Side-chain edits in a minibinder against a bacterial DUF1795 domain-containing protein

The target, a bacterial DUF1795 domain-containing protein: MNYHCQEGAVTLPVSDYLDSSVHILKFPSLDATLTLTRDRLAQGQTATEYLTAQITMLQQNMTLHGLTAFTPFHTVEQIAGIEFYCEPEQQGMHLYQYVAAYDLTSSLLVMTYCQIRPFTEADLQHWQTLKLNFARRP

The starting design, a 63-residue minibinder: SMAEEVEEVRRKLRFVQVQFINMIELAPYQFDDSDGDPEELTREVTRKFIRKFDEIVERFLAK

A model of the two together, with the target as the first chain:
């Protein structure tokens, strides 16, 4: 049983696993990060219900400024996603971030694009490129 | 089971986890223009978030 990662494939001892991998890309020239997380929706749970529960947990543990409603969208390759924006603040750190979630059947993939300053028009173009050009592996 | 309950708690904290990771990872960029040592300031921020995470876990265990 093979699990495929960025560097290659790992032969697994069993096939019954939960993929909890996290990818973090740092962009020093932009003072920004892109974080990819993976979870499995509970039986009957929608992506919207998952996101609402996560936002509730954030609100219980930090201050959220600028929280928006969910906006559905489709990528260039017609993958359905849901986006929102928020500004988490805790212990003197104030973050500005856009979040997109993609229900890919086998997992919910969440992309979080996060900065330490408010988004400029150029920053929004970076986010639009990331969000709309997500594509499944061939 | 206990393993299933732990996974559910961990899953509920996914976005909280992401915020703490980003606050740690972005701290050096916030301090690039300061007079302080970026490495030392990053270490300070990291300790604060670890302590805050312990407080959150303690709150879950007290219930």
């Amino acid at each position: 049983m093979n699990y495929h990662c960025q560097e290659g494939a790992v032969t697994l001892p069993v096939s019954d696993y939960l993929d909890s991998s996290v990818h973090i890309l740092k962009f020093p020239s932009l003072d920004a990060t892109l974080t990819l997380t993976r979870d499995r929706l509970a039986q009957g749970q929608t992506a919207t219900e998952y996101l609402t529960a996560q936002i509730t947990m954030l609100q219980q543990n930090m201050t959220l400024h600028g929280l928006t409603a969910f906006t559905p969208f489709h990528t260039v390759e017609q993958i359905a996603g849901i986006e929102f924006y928020c500004e988490p603040e805790q212990q003197g750190m104030h973050l500005y971030q856009y979040v997109a979630a993609y229900d890919l059947t086998s997992s919910l993939l969440v992309m979080t694009y996060c900065q330490i300053r408010p988004f400029t028009e150029a920053d929004l173009q970076h986010w639009q490129t990331l969000k709309l050009n997500f594509a499944r592996r061939p | 089971s206990m393993a299933e309950e732990v996974e559910e708690v961990r899953r509920k904290l996914r976005f909280v986890q992401v915020q703490f990771i980003n606050m740690i990872e972005l701290a050096p960029y916030q301090f690039d223009d300061s007079d302080g040592d970026p490495e030392e300031l990053t270490r300070e921020v990291t300790r604060k978030f670890i302590r805050k995470f312990d407080e959150i876990v303690e709150r879950f265990l007290a219930k």

The site spans a target sheet, including T33, T35, Q97 and C114, and a neighboring helix bearing Q54, M57 and L58. Binder helix 1 lies across both, while helix 2 meets the target around N61 and the turn from Q90 to M93. All structures and binding effects described here are computed, and none has been measured.

Each trial edits the parent sequence, meaning the best design so far, and is compared with it. Residues belong to the binder unless marked as the target's.

1. R14, on helix 1, touches target T37 and forms a salt bridge with target D39. What does R14→K do? Prediction: Binding is essentially unchanged, and the parent sequence stays. Lysine keeps the contact with target T37 but loses the bridge. R11 pairs with target D39 instead, which may compensate.

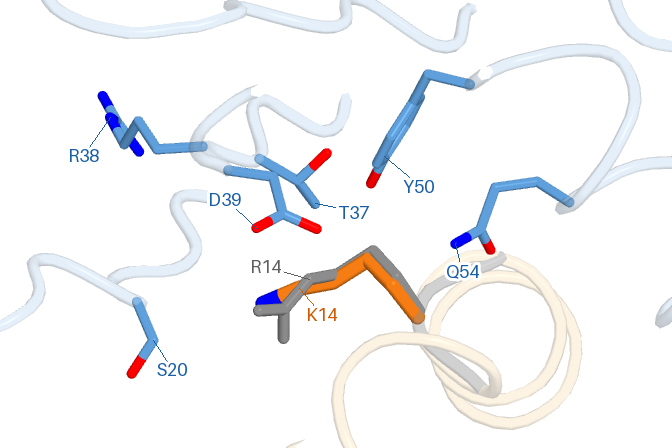
R14→K near target T37 and D39, with the old side chain in gray, the new one in orange and target residues in blue. Here and below, any dashes link polar atoms that lie close in one sampled model; some don't hold up in repeat predictions, and the text doesn't count them.

2. E8 has no lasting target contact, while F15 nestles among target Y50, L51, Q54, L58, F84 and V110. How does E8→K/F15→L fare? Prediction: The pair ranks about level with the parent sequence and is not kept. K8 stays out of the interface, and L15 reaches only target Q54 and L58, preserving a backbone hydrogen bond to the former. A smaller hydrophobic side chain seems adequate here.

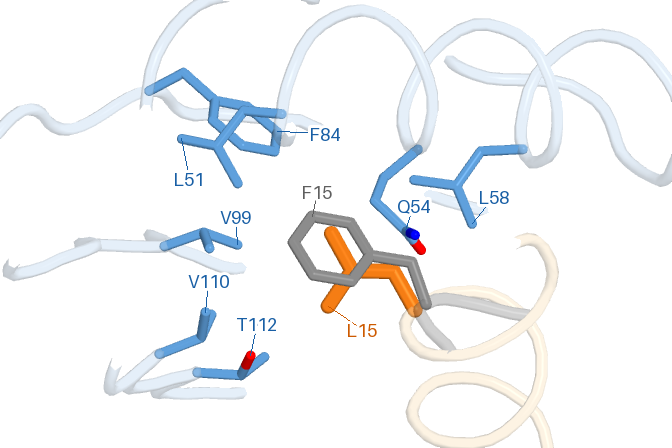
F15→L among target L51, Q54, L58 and F84.

3. K48, on helix 2, rests against target Q91. Does K48→R make a difference? Prediction: The ranking holds steady, so lysine remains. Arginine only grazes target Q91, and F31 picks up a contact with target M93. This peripheral position appears to accept either long, positive side chain.

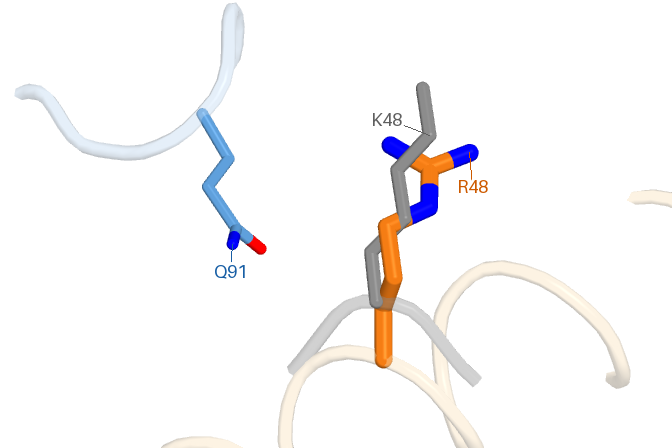
K48→R beside target Q91.

4. L26, on helix 1, lies against target A32, T33, C114 and I116. What follows from L26→T? Prediction: The variant is predicted to bind about as well, and L26 stays. The shorter threonine retains only target I116, which Q30 now touches too. The contacts do not readily explain why shrinking this side chain costs so little.

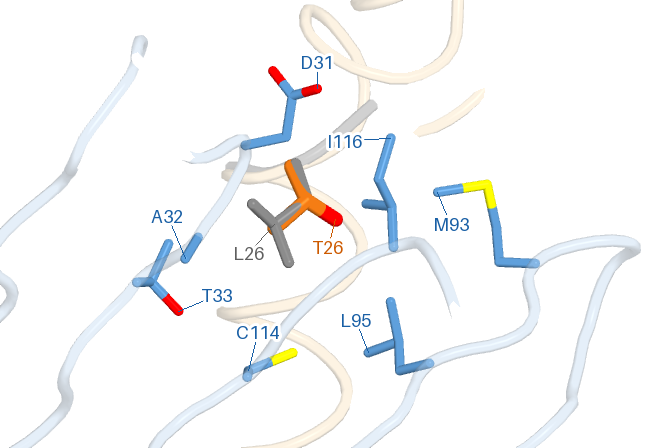
L26→T near target A32, T33, C114 and I116.

5. L13 touches target M57, and F15 occupies the largely hydrophobic pocket by target L58 and F84. Where does L13→V/F15→Y rank? Prediction: It ranks lower and is dropped. V13 leaves target M57 and just brushes target Q54. Y15 hydrogen-bonds to target Q97 and reaches target V99, but loses target Y50, L51 and V110. Burying a hydroxyl may cost more than its new bond repays, though the valine could also be responsible.

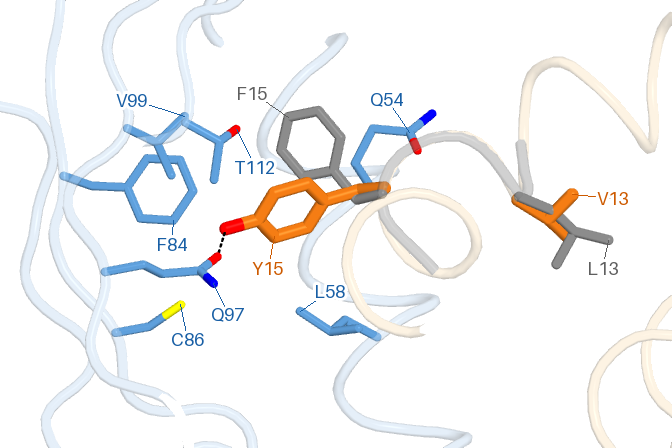
L13→V/F15→Y with target Q54, L58, F84, Q97 and V99.

6. D32, on helix 1, makes no consistent contact with the target. What happens with the charge reversal D32→R? Prediction: Predicted binding is stronger, and the edit enters the parent sequence. R32 forms a salt bridge with target D31, while L26 gains a contact with target Q115 and A27 with target M93. The likely benefit is that an acidic spot on the target now faces an opposite charge.

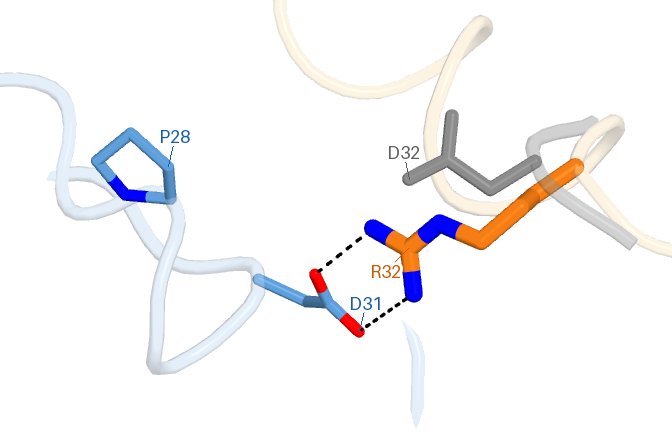
D32→R near target P28 and D31.

7. V16 sits against target M57 and L58, and K48 against target Q91. What is the effect of V16→L/K48→R? Prediction: This variant is predicted to bind worse, and neither edit is kept. R48 still meets target Q91, but L16 retains only target L58, and L13 also loses target M57. Since K48→R alone is neutral in trial 3, suspicion falls on the leucine, whose extra length may fit poorly against the target helix.

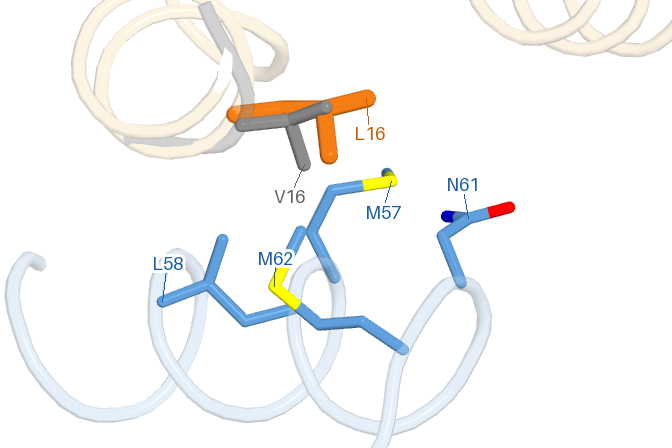
V16→L beside target M57, L58, N61 and M62.

8. How does V16→H, at the same contact with target M57 and L58, compare with the parent sequence? Prediction: It ranks lower, so valine stays. Histidine keeps both neighbors and adds a hydrogen bond to target N61, yet L13 loses target M57 and M23 loses target P88 and E89. Together with the leucine result, this suggests that extra bulk at position 16 disturbs the seating of helix 1.

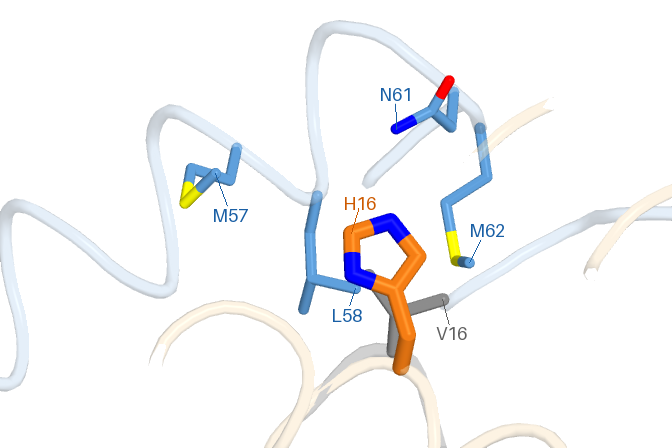
V16→H beside target M57, L58 and N61.

9. E25 makes a salt bridge and a backbone hydrogen bond with target K26. What comes of reversing its charge with E25→R? Prediction: Predicted binding is about the same, and the edit is not carried forward. The bridge disappears, but the backbone bond survives and arginine leans on target I24. That contact may offset the loss, or the bridge may be worth little, as is common for ion pairs exposed to water.

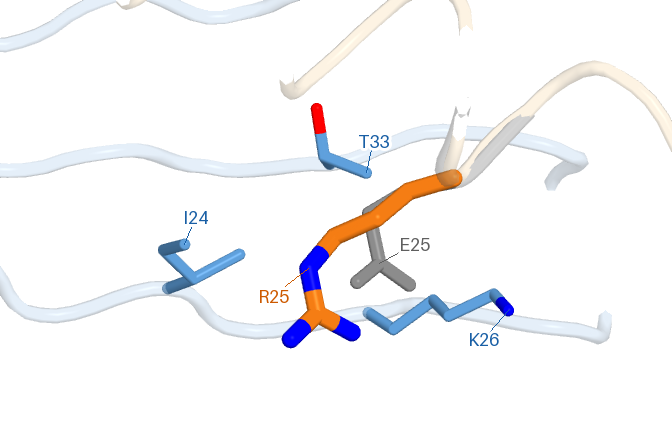
E25→R near target I24 and K26.

10. F15 fills the pocket by target L58 and F84, while F49, on helix 2, touches target Q90, Q91 and M93. What does F15→A/F49→A do? Prediction: Predicted binding is reduced, and the parent sequence stands. A15 reaches only target Q54 and L58, A49 has no lasting contact, and M23 loses target P88 and E89. Lost hydrophobic surface is a plausible cause, but the cost cannot be divided between the edits.

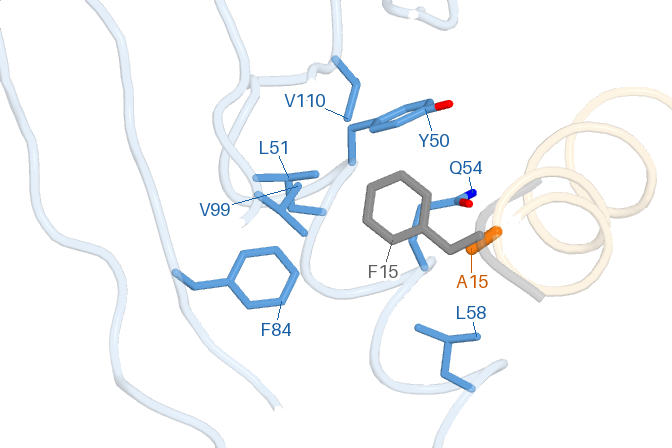
F15→A among target Y50, Q54, L58 and F84.

11. In the middle of helix 1, Q19 hydrogen-bonds to target Q97, and N22 to target T33 and T35. How does Q19→F/N22→Y fare? Prediction: It ranks far lower and is discarded. The binder cannot be placed on the target reliably, so there are no new contacts to describe. Large aromatic rings probably crowd a region that suits amides and remove their hydrogen bonds, though either edit could dominate.

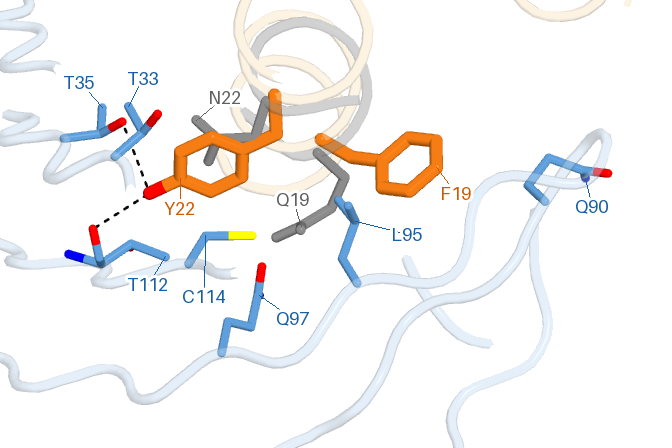
Q19→F/N22→Y with target T33, T35, Q97 and C114.

12. F20 touches target M62, and N22 lies against target C114 while bonding to target T33 and T35. What about F20→L/N22→D? Prediction: Predicted binding is far weaker, and both edits are left behind. L20 has no steady partner, whereas D22 keeps the contacts of asparagine. Shielding a charged carboxylate from water can be costly even with hydrogen bonds intact, so that may contribute, as may losing the F20 ring.

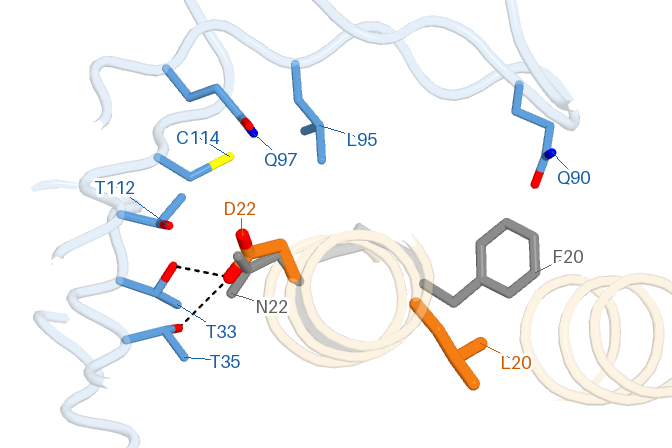
F20→L/N22→D with target T33, T35, Q90 and C114.

13. F49 meets the target turn at Q90, Q91 and M93. Where does F49→L rank? Prediction: It ranks far higher and joins D32→R in the parent sequence. Leucine keeps target Q90 and Q91 and gives up target M93, while K52 regains a contact with target Q90 seen in the starting design. A smaller hydrophobic side chain may let helix 2 settle against the turn, although these modest contact changes do not explain the size of the gain.

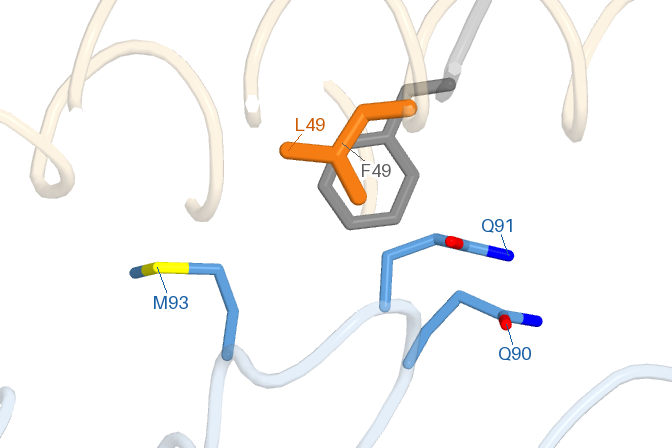
F49→L beside target Q90, Q91 and M93.

14. F31, on helix 1, has no persistent target contact in the parent sequence. Does F31→G matter? Prediction: Predicted binding is unchanged, and F31 stays. Glycine makes no contact either, and R14 loses its touch on target T37. The ring seems to add little to the interface, though glycine generally makes a helix less stable.

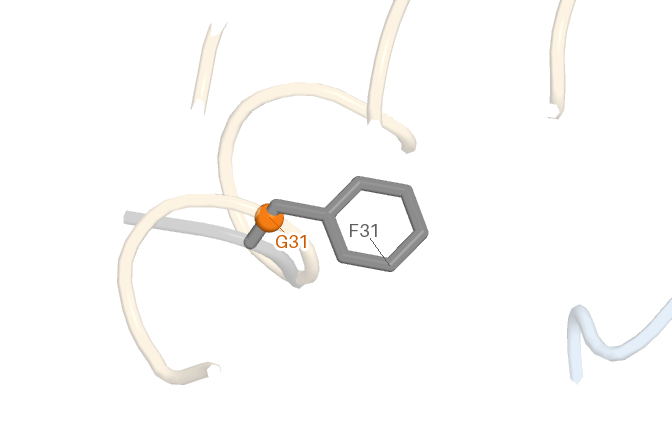
F31→G, with no target residue near enough to be drawn.

15. R14 still touches target T37 and pairs with target D39. What happens when R14→M removes its charge? Prediction: The two designs rank about equally, leaving the parent sequence as it is. Methionine lies along target T37 and D39, and R11 takes over the salt bridge. As in trial 1, a neighboring arginine appears to cover for the loss.

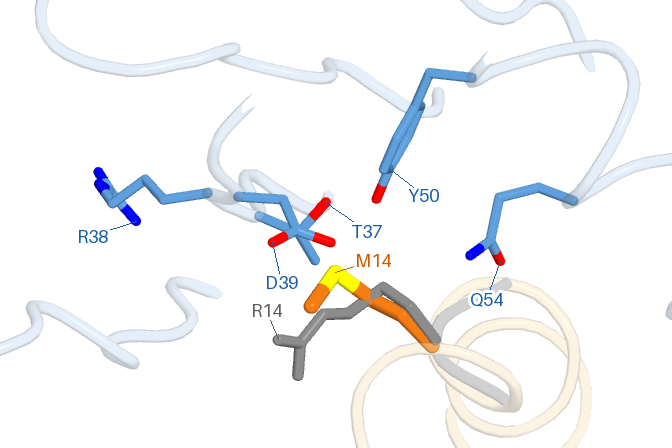
R14→M near target T37 and D39.

16. Q30 touches target M93 and hydrogen-bonds to the backbone of target G92. What does Q30→L change? Prediction: The variant is predicted to bind much as before and is not adopted. Leucine cannot make that hydrogen bond but stays against target M93. Nonpolar contact with the methionine may be enough at this position.

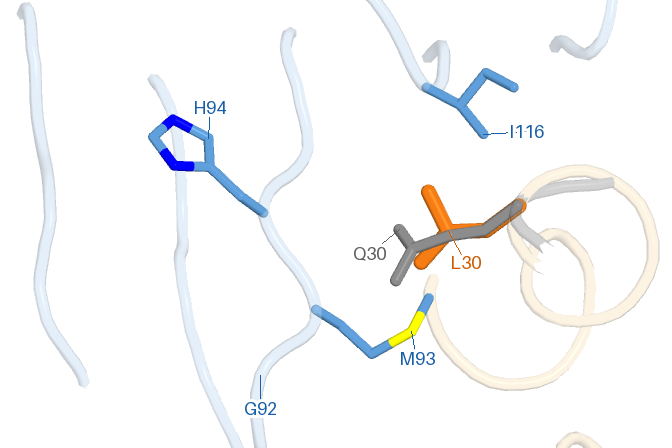
Q30→L near target G92 and M93.

17. R11 hydrogen-bonds to target Q45 and the backbone of target R40, and its own backbone bonds to target Q54. How does R11→Y compare? Prediction: The ranking hardly moves, and arginine is retained. Tyrosine preserves all these bonds and adds contacts with target D39 and Y50. Its hydroxyl apparently stands in for arginine as a bonding partner, with no net gain from the ring.

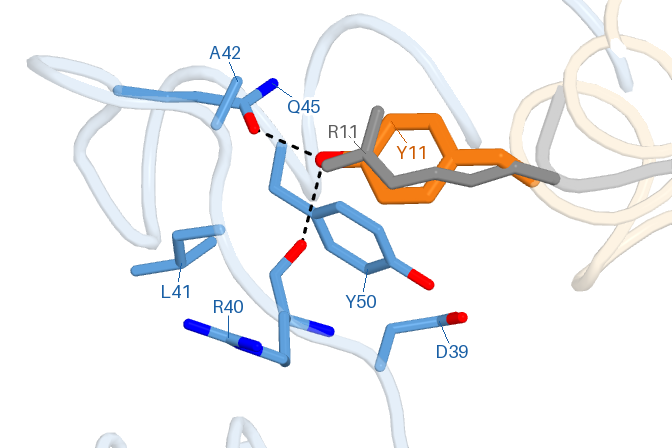
R11→Y near target D39, R40, Q45 and Y50.

18. With R11 bonded to target R40, Q45 and Q54, what is the effect of R11→K? Prediction: Predicted binding is again unchanged, as is the parent sequence. Lysine keeps the bonds to target R40 and Q54 and touches target D39, but loses target Q45. Position 11 seems to accept various long side chains that donate hydrogen bonds.

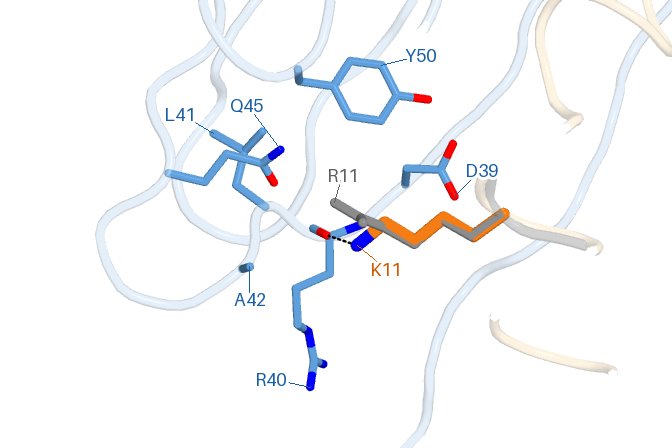
R11→K near target D39, R40 and Q45.

19. F15 sits in its pocket by target L58 and F84, and F60, on helix 2, touches target M57. What results from F15→L/F60→E? Prediction: Predicted binding is improved, and both edits are carried forward. L15 retains only target Q54 and L58, and E60 still touches target M57. Farther along, L26 gains target L95 and Y29 gains target I116, suggesting a small adjustment of helix 1. F15→L is part of a neutral pair in trial 2, but neither edit is tested alone, so the credit belongs to the combination.

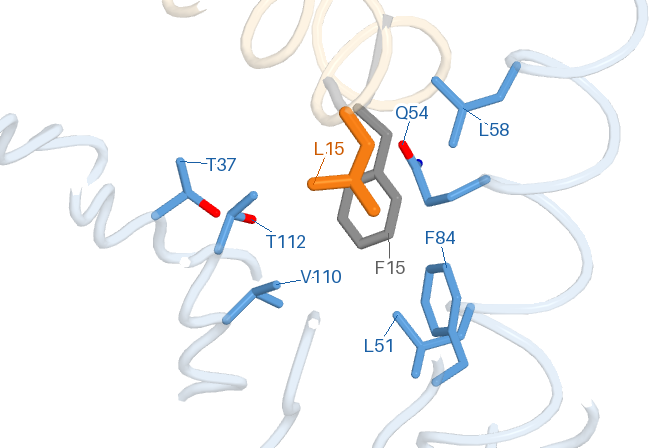
F15→L among target Q54, L58, F84 and V110.

The best design overall carries F15→L/D32→R/F49→L/F60→E. It ranks far higher than the starting design, and its interface is predicted with confidence.

Its sequence: SMAEEVEEVRRKLRLVQVQFINMIELAPYQFRDSDGDPEELTREVTRKLIRKFDEIVERELAK

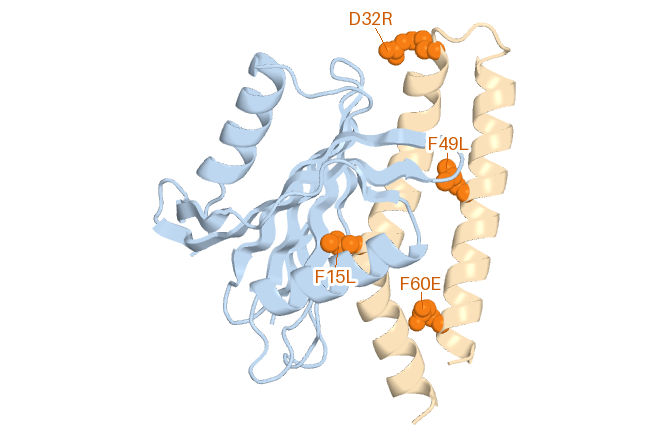
The whole final complex, with the target in pale blue, the binder in pale orange and side chains that differ from the start as orange spheres.

The predictions favor a binder whose first helix combines a polar center with hydrophobic flanks. At the center, the neutral amides Q19 and N22 bond to target Q97, T33 and T35. Around them, compact V16 meets target M57 and L58, F20 meets target M62 and Q90, and V18, M23 and L26 cover the sheet. Leucine or phenylalanine serves at position 15.

Toward the edges, the best-supported choices are arginine at position 32, opposite target D31, and leucine at position 49, against target Q90 and Q91, since each improves predicted binding as a single edit. Glutamate at position 60 is favored together with L15. Positions 11, 14, 25, 26, 30, 31 and 48 tolerate the replacements tried.

The predictions argue most strongly against aromatic rings at positions 19 and 22 together, and against aspartate at 22 combined with leucine at 20. They also disfavor larger side chains at 16, alanine at both 15 and 49, and tyrosine at 15 paired with valine at 13. An added hydrogen bond does not by itself improve predicted binding here, where a side chain's size and polarity appear to matter more.